Designing a minibinder against antibiotic biosynthesis monooxygenase from Deinococcus psychrotolerans

Target sequence: MMSTSVFIRHVTQPGERETVHSIWERHMAPNITTNGDHEAYFYCFDDNNQDVIVVYQQYTNAESAASFLQTPAYLAYLQEVEPYLMGPAEVTAASPIWVKKTS

Starting binder sequence: SRRRRKRRGLRLVLYQLVFIVAVFFPKGGREATERGVRKTLSGFSEEEVREALDIIFSAKSLEEVREALEELARR

The predicted pose of the binder on its target:
């Protein structure tokens, strides 16, 4: 079973990117850190748009990705963060067909 | 208050639905997608679930899904 890559683009309300980051860090970072099905996670600020966050995520499979979004921790995060977002993220799911090995 | 709470509830699940459709539909097809959507919408009526599924399966792109579901949430 091939890993599932997910590219995410969030647009925050004007001036709220740091607010969104703080909420994410409280709810998501701990849960991502302990989740064995998160193979990679890069939470990034767009250097050219102060209200944009881009995220790369890699999961063991699509089911593990979906399961993470259905956890109580994700729901708590979503309830707190939603007022500071412009709407649902742009989401691109992809298959990693070549990955640079790290060792 | 109850109508407002339901409206916010639907708006919140849009975040989950877009992700669920993106990861399941290309690889798992309709059955896996429907299973994921039903789990996400477990607190919604069958009519609401069927409406969301109709939007998802009739759309030609994920962008169309997102736009149509956002419009549904505003009603």
């Amino acid at each position: 079973m091939m890993s599932t890559s997910v590219f995410i683009r969030h647009v925050t309300q004007p001036g709220e990117r740091e607010t969104v980051h703080s909420i994410w860090e409280r709810h998501m970072a701990p849960n991502i850190t302990t989740n064995g099905d998160h193979e990679a996670y890069f939470y990034c600020f767009d250097d050219n748009n102060q209200d944009v966050i881009v995220v790369y995520q890699q999961y063991t499979n699509a089911e593990s990705a979906a399961s993470f979004l259905q956890t109580p921790a994700y729901l708590a995060y979503l309830q707190e963060v939603e007022p500071y977002l412009m709407g649902p993220a742009e989401v691109t799911a992809a298959s990693p067909i070549w990955v640079k090995k790290t060792s | 208050s109850r109508r407002r709470r339901k409206r916010r509830g639907l708006r919140l699940v849009l975040y989950q639905l877009v992700f669920i459709v993106a990861v399941f539909f290309p690889k798992g097809g309709r059955e896996a997608t429907e299973r994921g959507v039903r789990k996400t919408l477990s607190g919604f009526s069958e009519e609401e679930v069927r409406e969301a599924l109709d939007i998802i399966f009739s759309a030609k792109s994920l962008e169309e899904v997102r736009e149509a579901l956002e419009e549904l949430a505003r009603r």

All structures and binding effects here are computed, and would need experiments to confirm them.

1. What do R8K and Y15E in binder helix 1, with L62V in helix 4, do to the starting design? Prediction: They greatly weaken binding, and no reliable pose emerges. Y15 lay against target L78, E82, L85, G87 and P88, whereas R8 only grazed Q79 and E82, and L62 touched V91. Putting a negative charge beside E82 is a plausible cause, though untested alone.

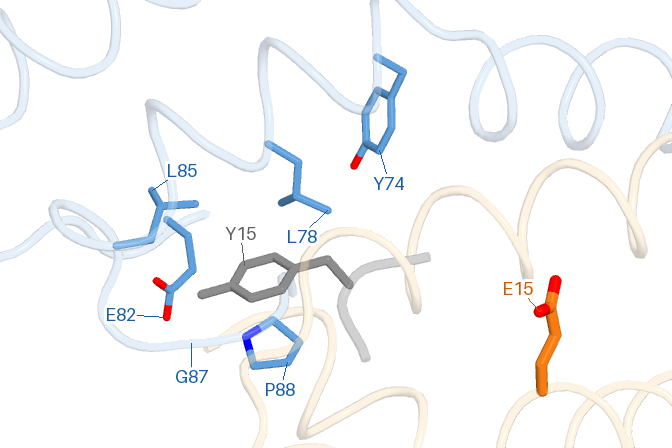
Y15E overlaid on the earlier pose near target L78, E82 and P88, with the old side chain gray, the new one orange and target residues blue. Each close-up shows one of several predicted models, with close polar atoms joined by dashes; some don't hold up in repeat predictions, and the text doesn't count them.

2. How does the starting design respond to V18I and K27E in helix 1, plus E70R in helix 4? Prediction: Binding weakens. Binder I18 still meets target V91, and R70 trades contact with P88 for a hydrogen bond to M86's backbone. E27 loses lysine's hydrogen bond to target S95, which may be the cost.

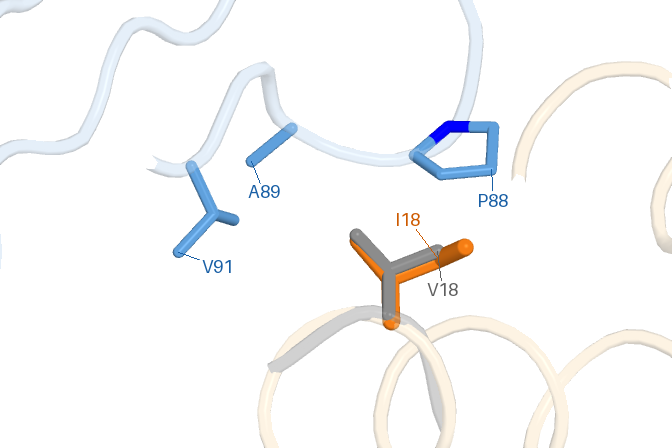
V18I beside target P88, A89 and V91.

3. What follows from F24Y alone, in helix 1? Prediction: It weakens binding. Both rings rest against the target's helical residues A62, E63 and A66, so the contacts do not explain the loss.

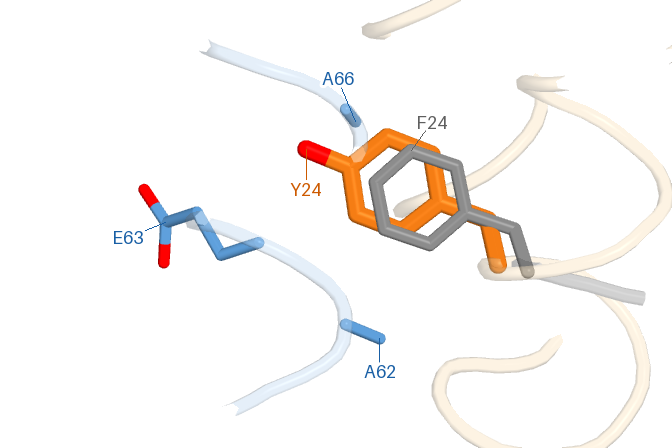
F24Y beside target A62, E63 and A66.

4. What if Y15F and F19N accompany R66Q in helix 4? Prediction: Binding is weaker, and the binder's placement becomes uncertain. F19 sat among target V6, I8, Y59, A65 and L69, a hydrophobic pocket that probably suits small, polar asparagine poorly. Losing the Y15 hydroxyl or R66's contact with target P88 could also matter.

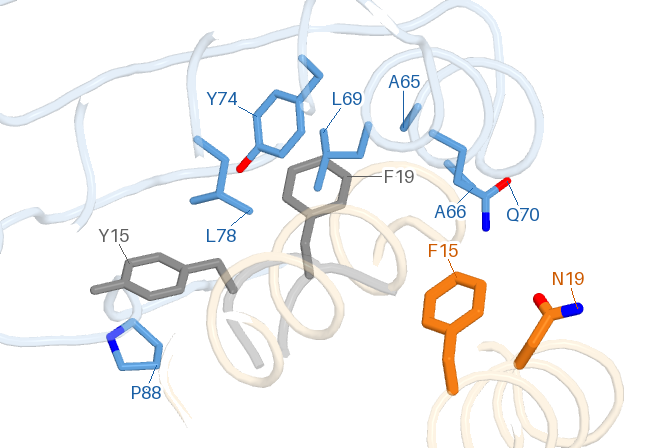
Y15F and F19N overlaid on the earlier pose near target L69, Y74, L78 and P88.

5. What is the effect of F24L alone? Prediction: Binding is essentially unchanged, and the starting design remains the working design. Leucine reaches the same target residues, A62, E63 and A66, suggesting that a ring is unnecessary here.

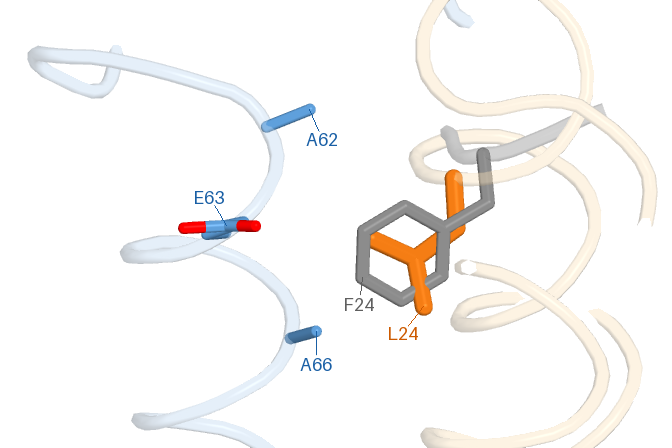
F24L beside target A62, E63 and A66.

6. How do L14Y and Y15H fare with G36L in helix 2? Prediction: Together they weaken binding. Binder Y14 keeps the contact with target P88, and L36 rests on Q70. The smaller, more polar H15 retains L78 and P88 but loses E82, L85 and G87, which may outweigh the added bulk elsewhere.

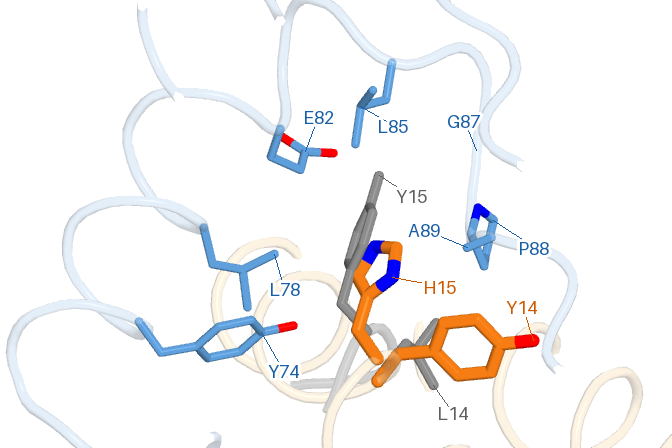
Y15H and L14Y near target L78, E82 and P88.

7. What happens when F24L joins K27R and G28L, all in helix 1? Prediction: Binding strengthens, and this becomes the working design. Where lysine bonded only to target S95, arginine's branched tip also hydrogen-bonds to T4 and the backbones of M2 and S3. L28 adds contact with target E63, and binder Y15 shifts toward I8, L69 and Y74. Since F24L alone was neutral, the gain probably involves R27, L28 or both.

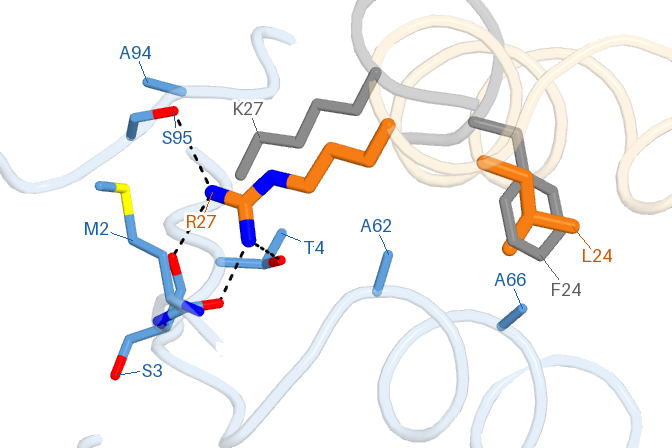
K27R and F24L near target M2, S3, T4, A62 and S95.

8. What do L12T, F19M and L24R in helix 1 do to this working design? Prediction: Binding weakens sharply, and the pose shifts. T12 loses target L75 and E82; M19 reaches V91 but gives up V6, Y59 and A65; R24 loses A62. Thinner hydrophobic contact along the helix is a likely explanation.

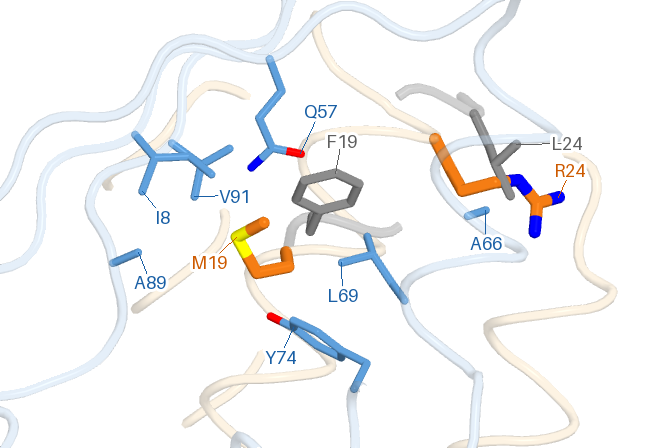
F19M and L24R near target I8, A66, L69 and V91.

9. What comes of R27I alone? Prediction: It weakens binding, and the binder adopts a different pose. Isoleucine touches target A62, but its side chain cannot hydrogen-bond to M2, S3, T4 or S95. Those bonds appear to anchor this end of helix 1.

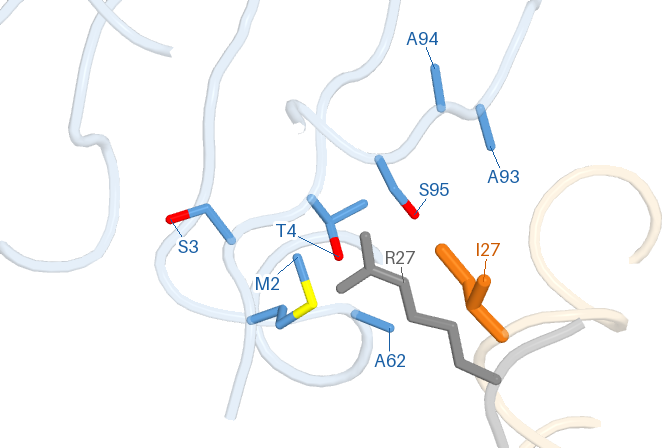
R27I near target M2, S3, T4, A62 and S95.

10. How does F19L fare with L62A and E70R in helix 4? Prediction: The combination greatly weakens binding. Both helix 4 positions had only glancing contacts. L19 meets target L69, Y74 and V91 but no longer the strand residues V6 and I8, so leucine may underfill the pocket.

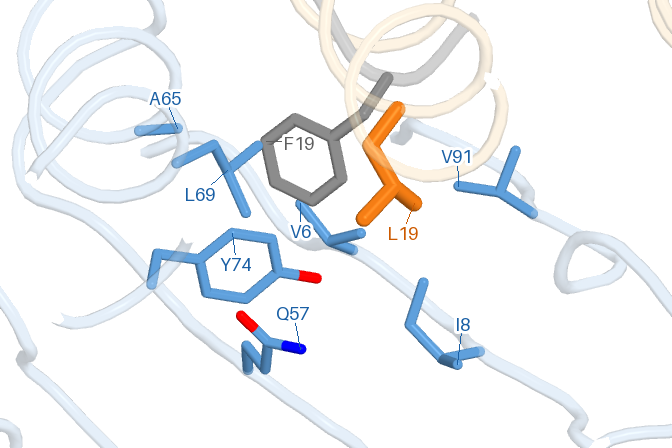
F19L near target V6, I8, L69 and V91.

11. What does K39P do in helix 2? Prediction: Binding is much weaker. Position 39 still touches target Q70, while binder Y15 leaves I8, L69 and Y74, and R8 gains a salt bridge to E82. Proline lacks the backbone NH that a helix needs, so it may disturb the binder's fold.

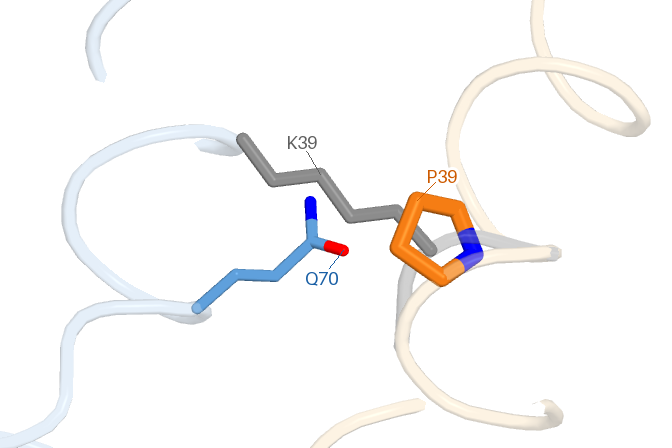
K39P beside target Q70.

12. What results from Y15W alone? Prediction: It strengthens binding and is carried into the working design. Tyrosine had been meeting target I8, L69, Y74, A89 and V91; tryptophan instead lies against E82 and the loop residues G87 and P88. Its broad ring plausibly suits that glycine and proline surface. Binder F19 now reaches V91, and R8 forms a salt bridge with E82 and a hydrogen bond to Q79's backbone.

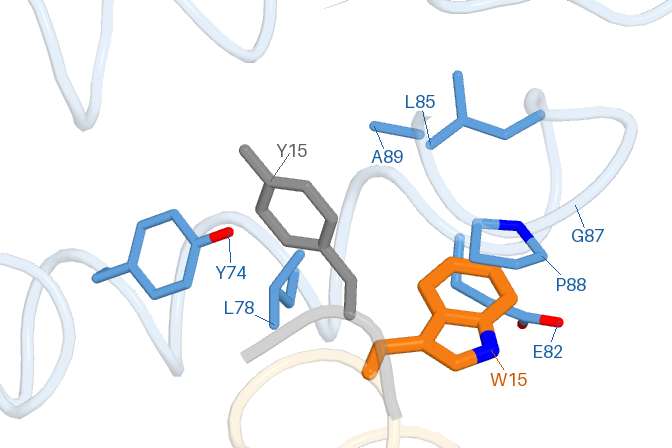
Y15W near target E82, G87 and P88.

13. What about W15Q, L24F and R27E together? Prediction: Binding weakens drastically, with no dependable pose. The binder gives up both the ring against target G87 and P88 and the arginine bonding to M2, S3, T4 and S95. Either loss could contribute.

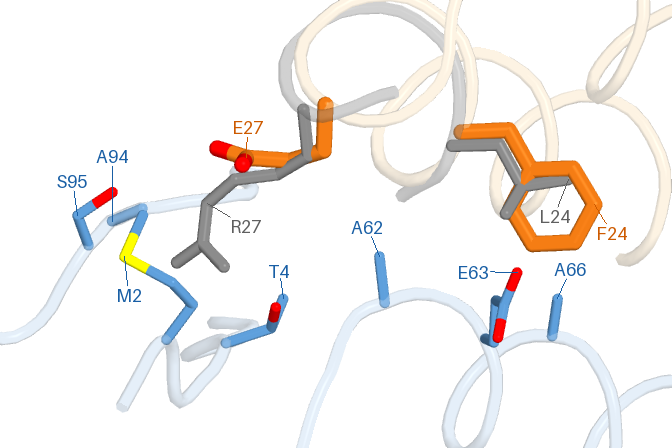
R27E and L24F near target M2, T4, A62 and S95.

14. How do R8Q, R11Q and I20A in helix 1 affect the working design? Prediction: They weaken binding considerably. Neutral glutamines cannot replace the arginines' salt bridges to target E82. A20 only brushes L69, where isoleucine covered L69 and Q70, and binder F19 loses V6 and I8. Both charge pairing and hydrophobic contact seem to suffer.

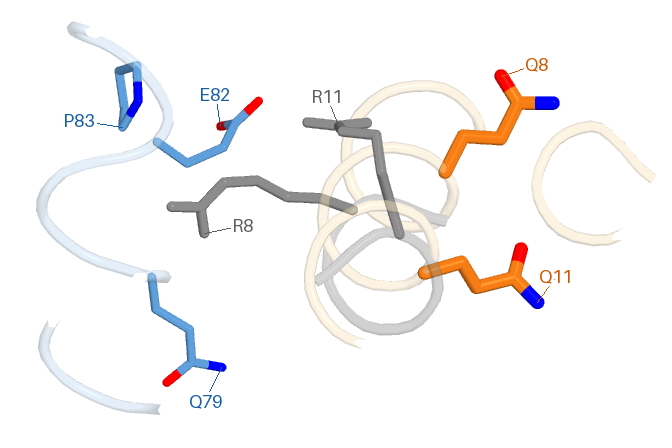
R8Q and R11Q near target Q79, E82 and P83.

15. What is the effect of W15Y, F25L and R27K in helix 1? Prediction: Binding is far weaker. Y15 turns back toward target I8 and Y74, and binder R8 loses its salt bridge. K27 bonds to S3, T4 and S95 but misses M2. Position 25 makes no lasting target contact either way, so the reversions are the likelier cause.

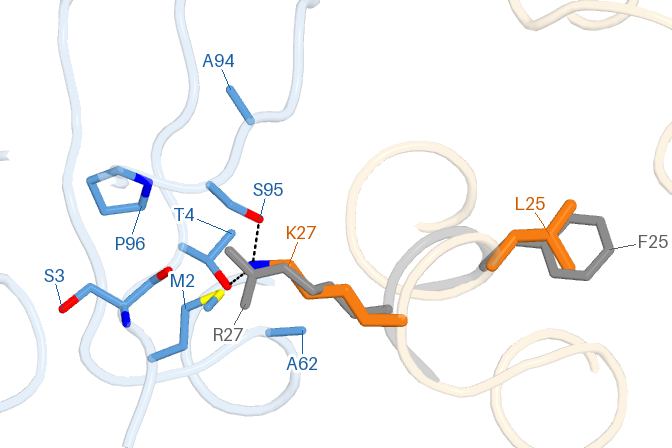
R27K and F25L with target M2, S3, T4 and S95.

16. What happens with I20P and R27K, plus T40A in helix 2? Prediction: They markedly weaken binding. P20 loses target L69 and may kink helix 1, K27 again misses M2, and A40 cannot make threonine's hydrogen bond to Q70. Their separate shares are unknown.

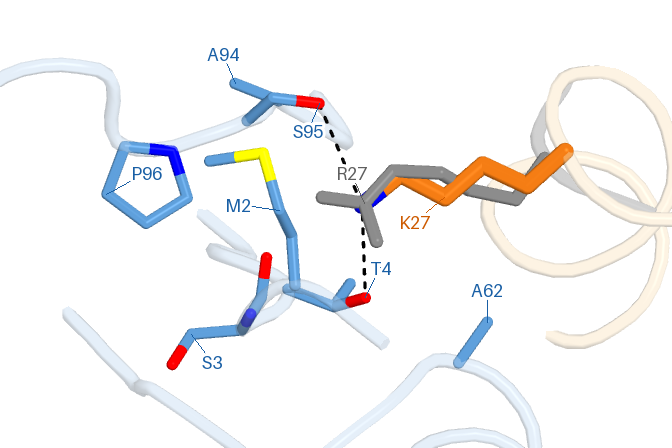
R27K near target M2, S3, T4 and S95.

17. How do F19Y, I20L and L24Y fare? Prediction: Binding weakens greatly. Y19 keeps phenylalanine's contacts and adds a hydrogen bond to target Q57, but L20 only skims L69 and Q70, and Y24 loses A62. The new bond evidently cannot offset the other effects, and tyrosine at 24 was already unfavorable alone.

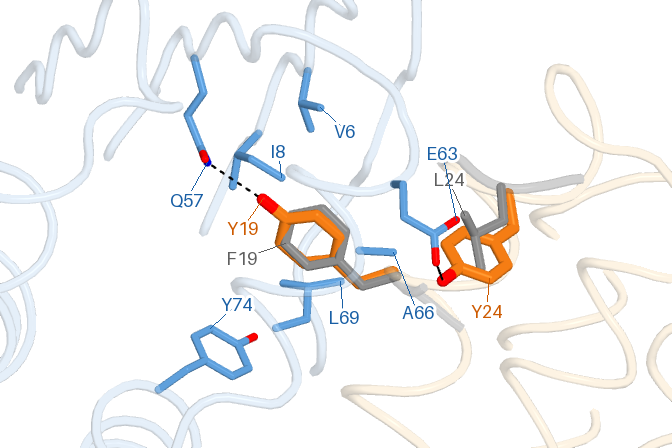
F19Y and L24Y near target V6, I8, Q57, A66 and L69.

The best is design 12, carrying Y15W, F24L, K27R and G28L. It is predicted to bind far more strongly than the start, with a confidently modelled interface.

Final binder sequence: SRRRRKRRGLRLVLWQLVFIVAVLFPRLGREATERGVRKTLSGFSEEEVREALDIIFSAKSLEEVREALEELARR

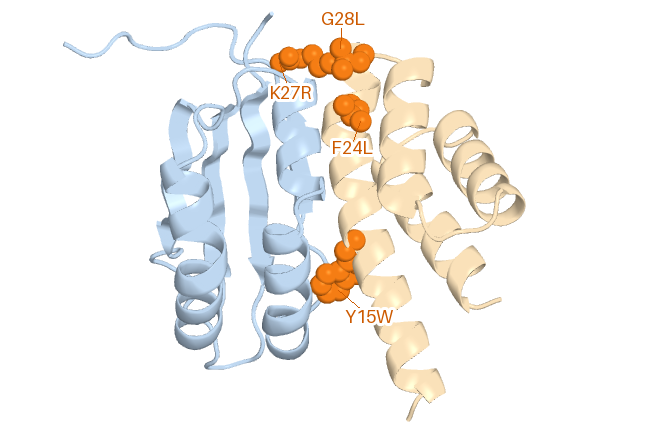
The final complex, with the target pale blue, the binder pale orange and side chains that differ from the start as orange spheres.

The predictions favor a binder whose first helix carries the interface. Single substitutions support tryptophan at 15, against target G87 and P88, and arginine at 27, hydrogen-bonding to the target's N-terminal residues and S95. Combined substitutions suggest keeping phenylalanine at 19 in the V6, I8, L69 and V91 pocket, arginines at 8 and 11 opposite E82, leucine at 12 against L78, and isoleucine at 20 against L69. Leucines at 24 and 28 suit the target helix around A62, while binder K39 and T40 hold target Q70 from helix 2.

The predictions disfavor proline in the contacting helices, tyrosine at 24 and isoleucine at 27. With less certainty, they also argue against acidic residues at 15 or 27 and smaller or more polar residues at 15 or 19.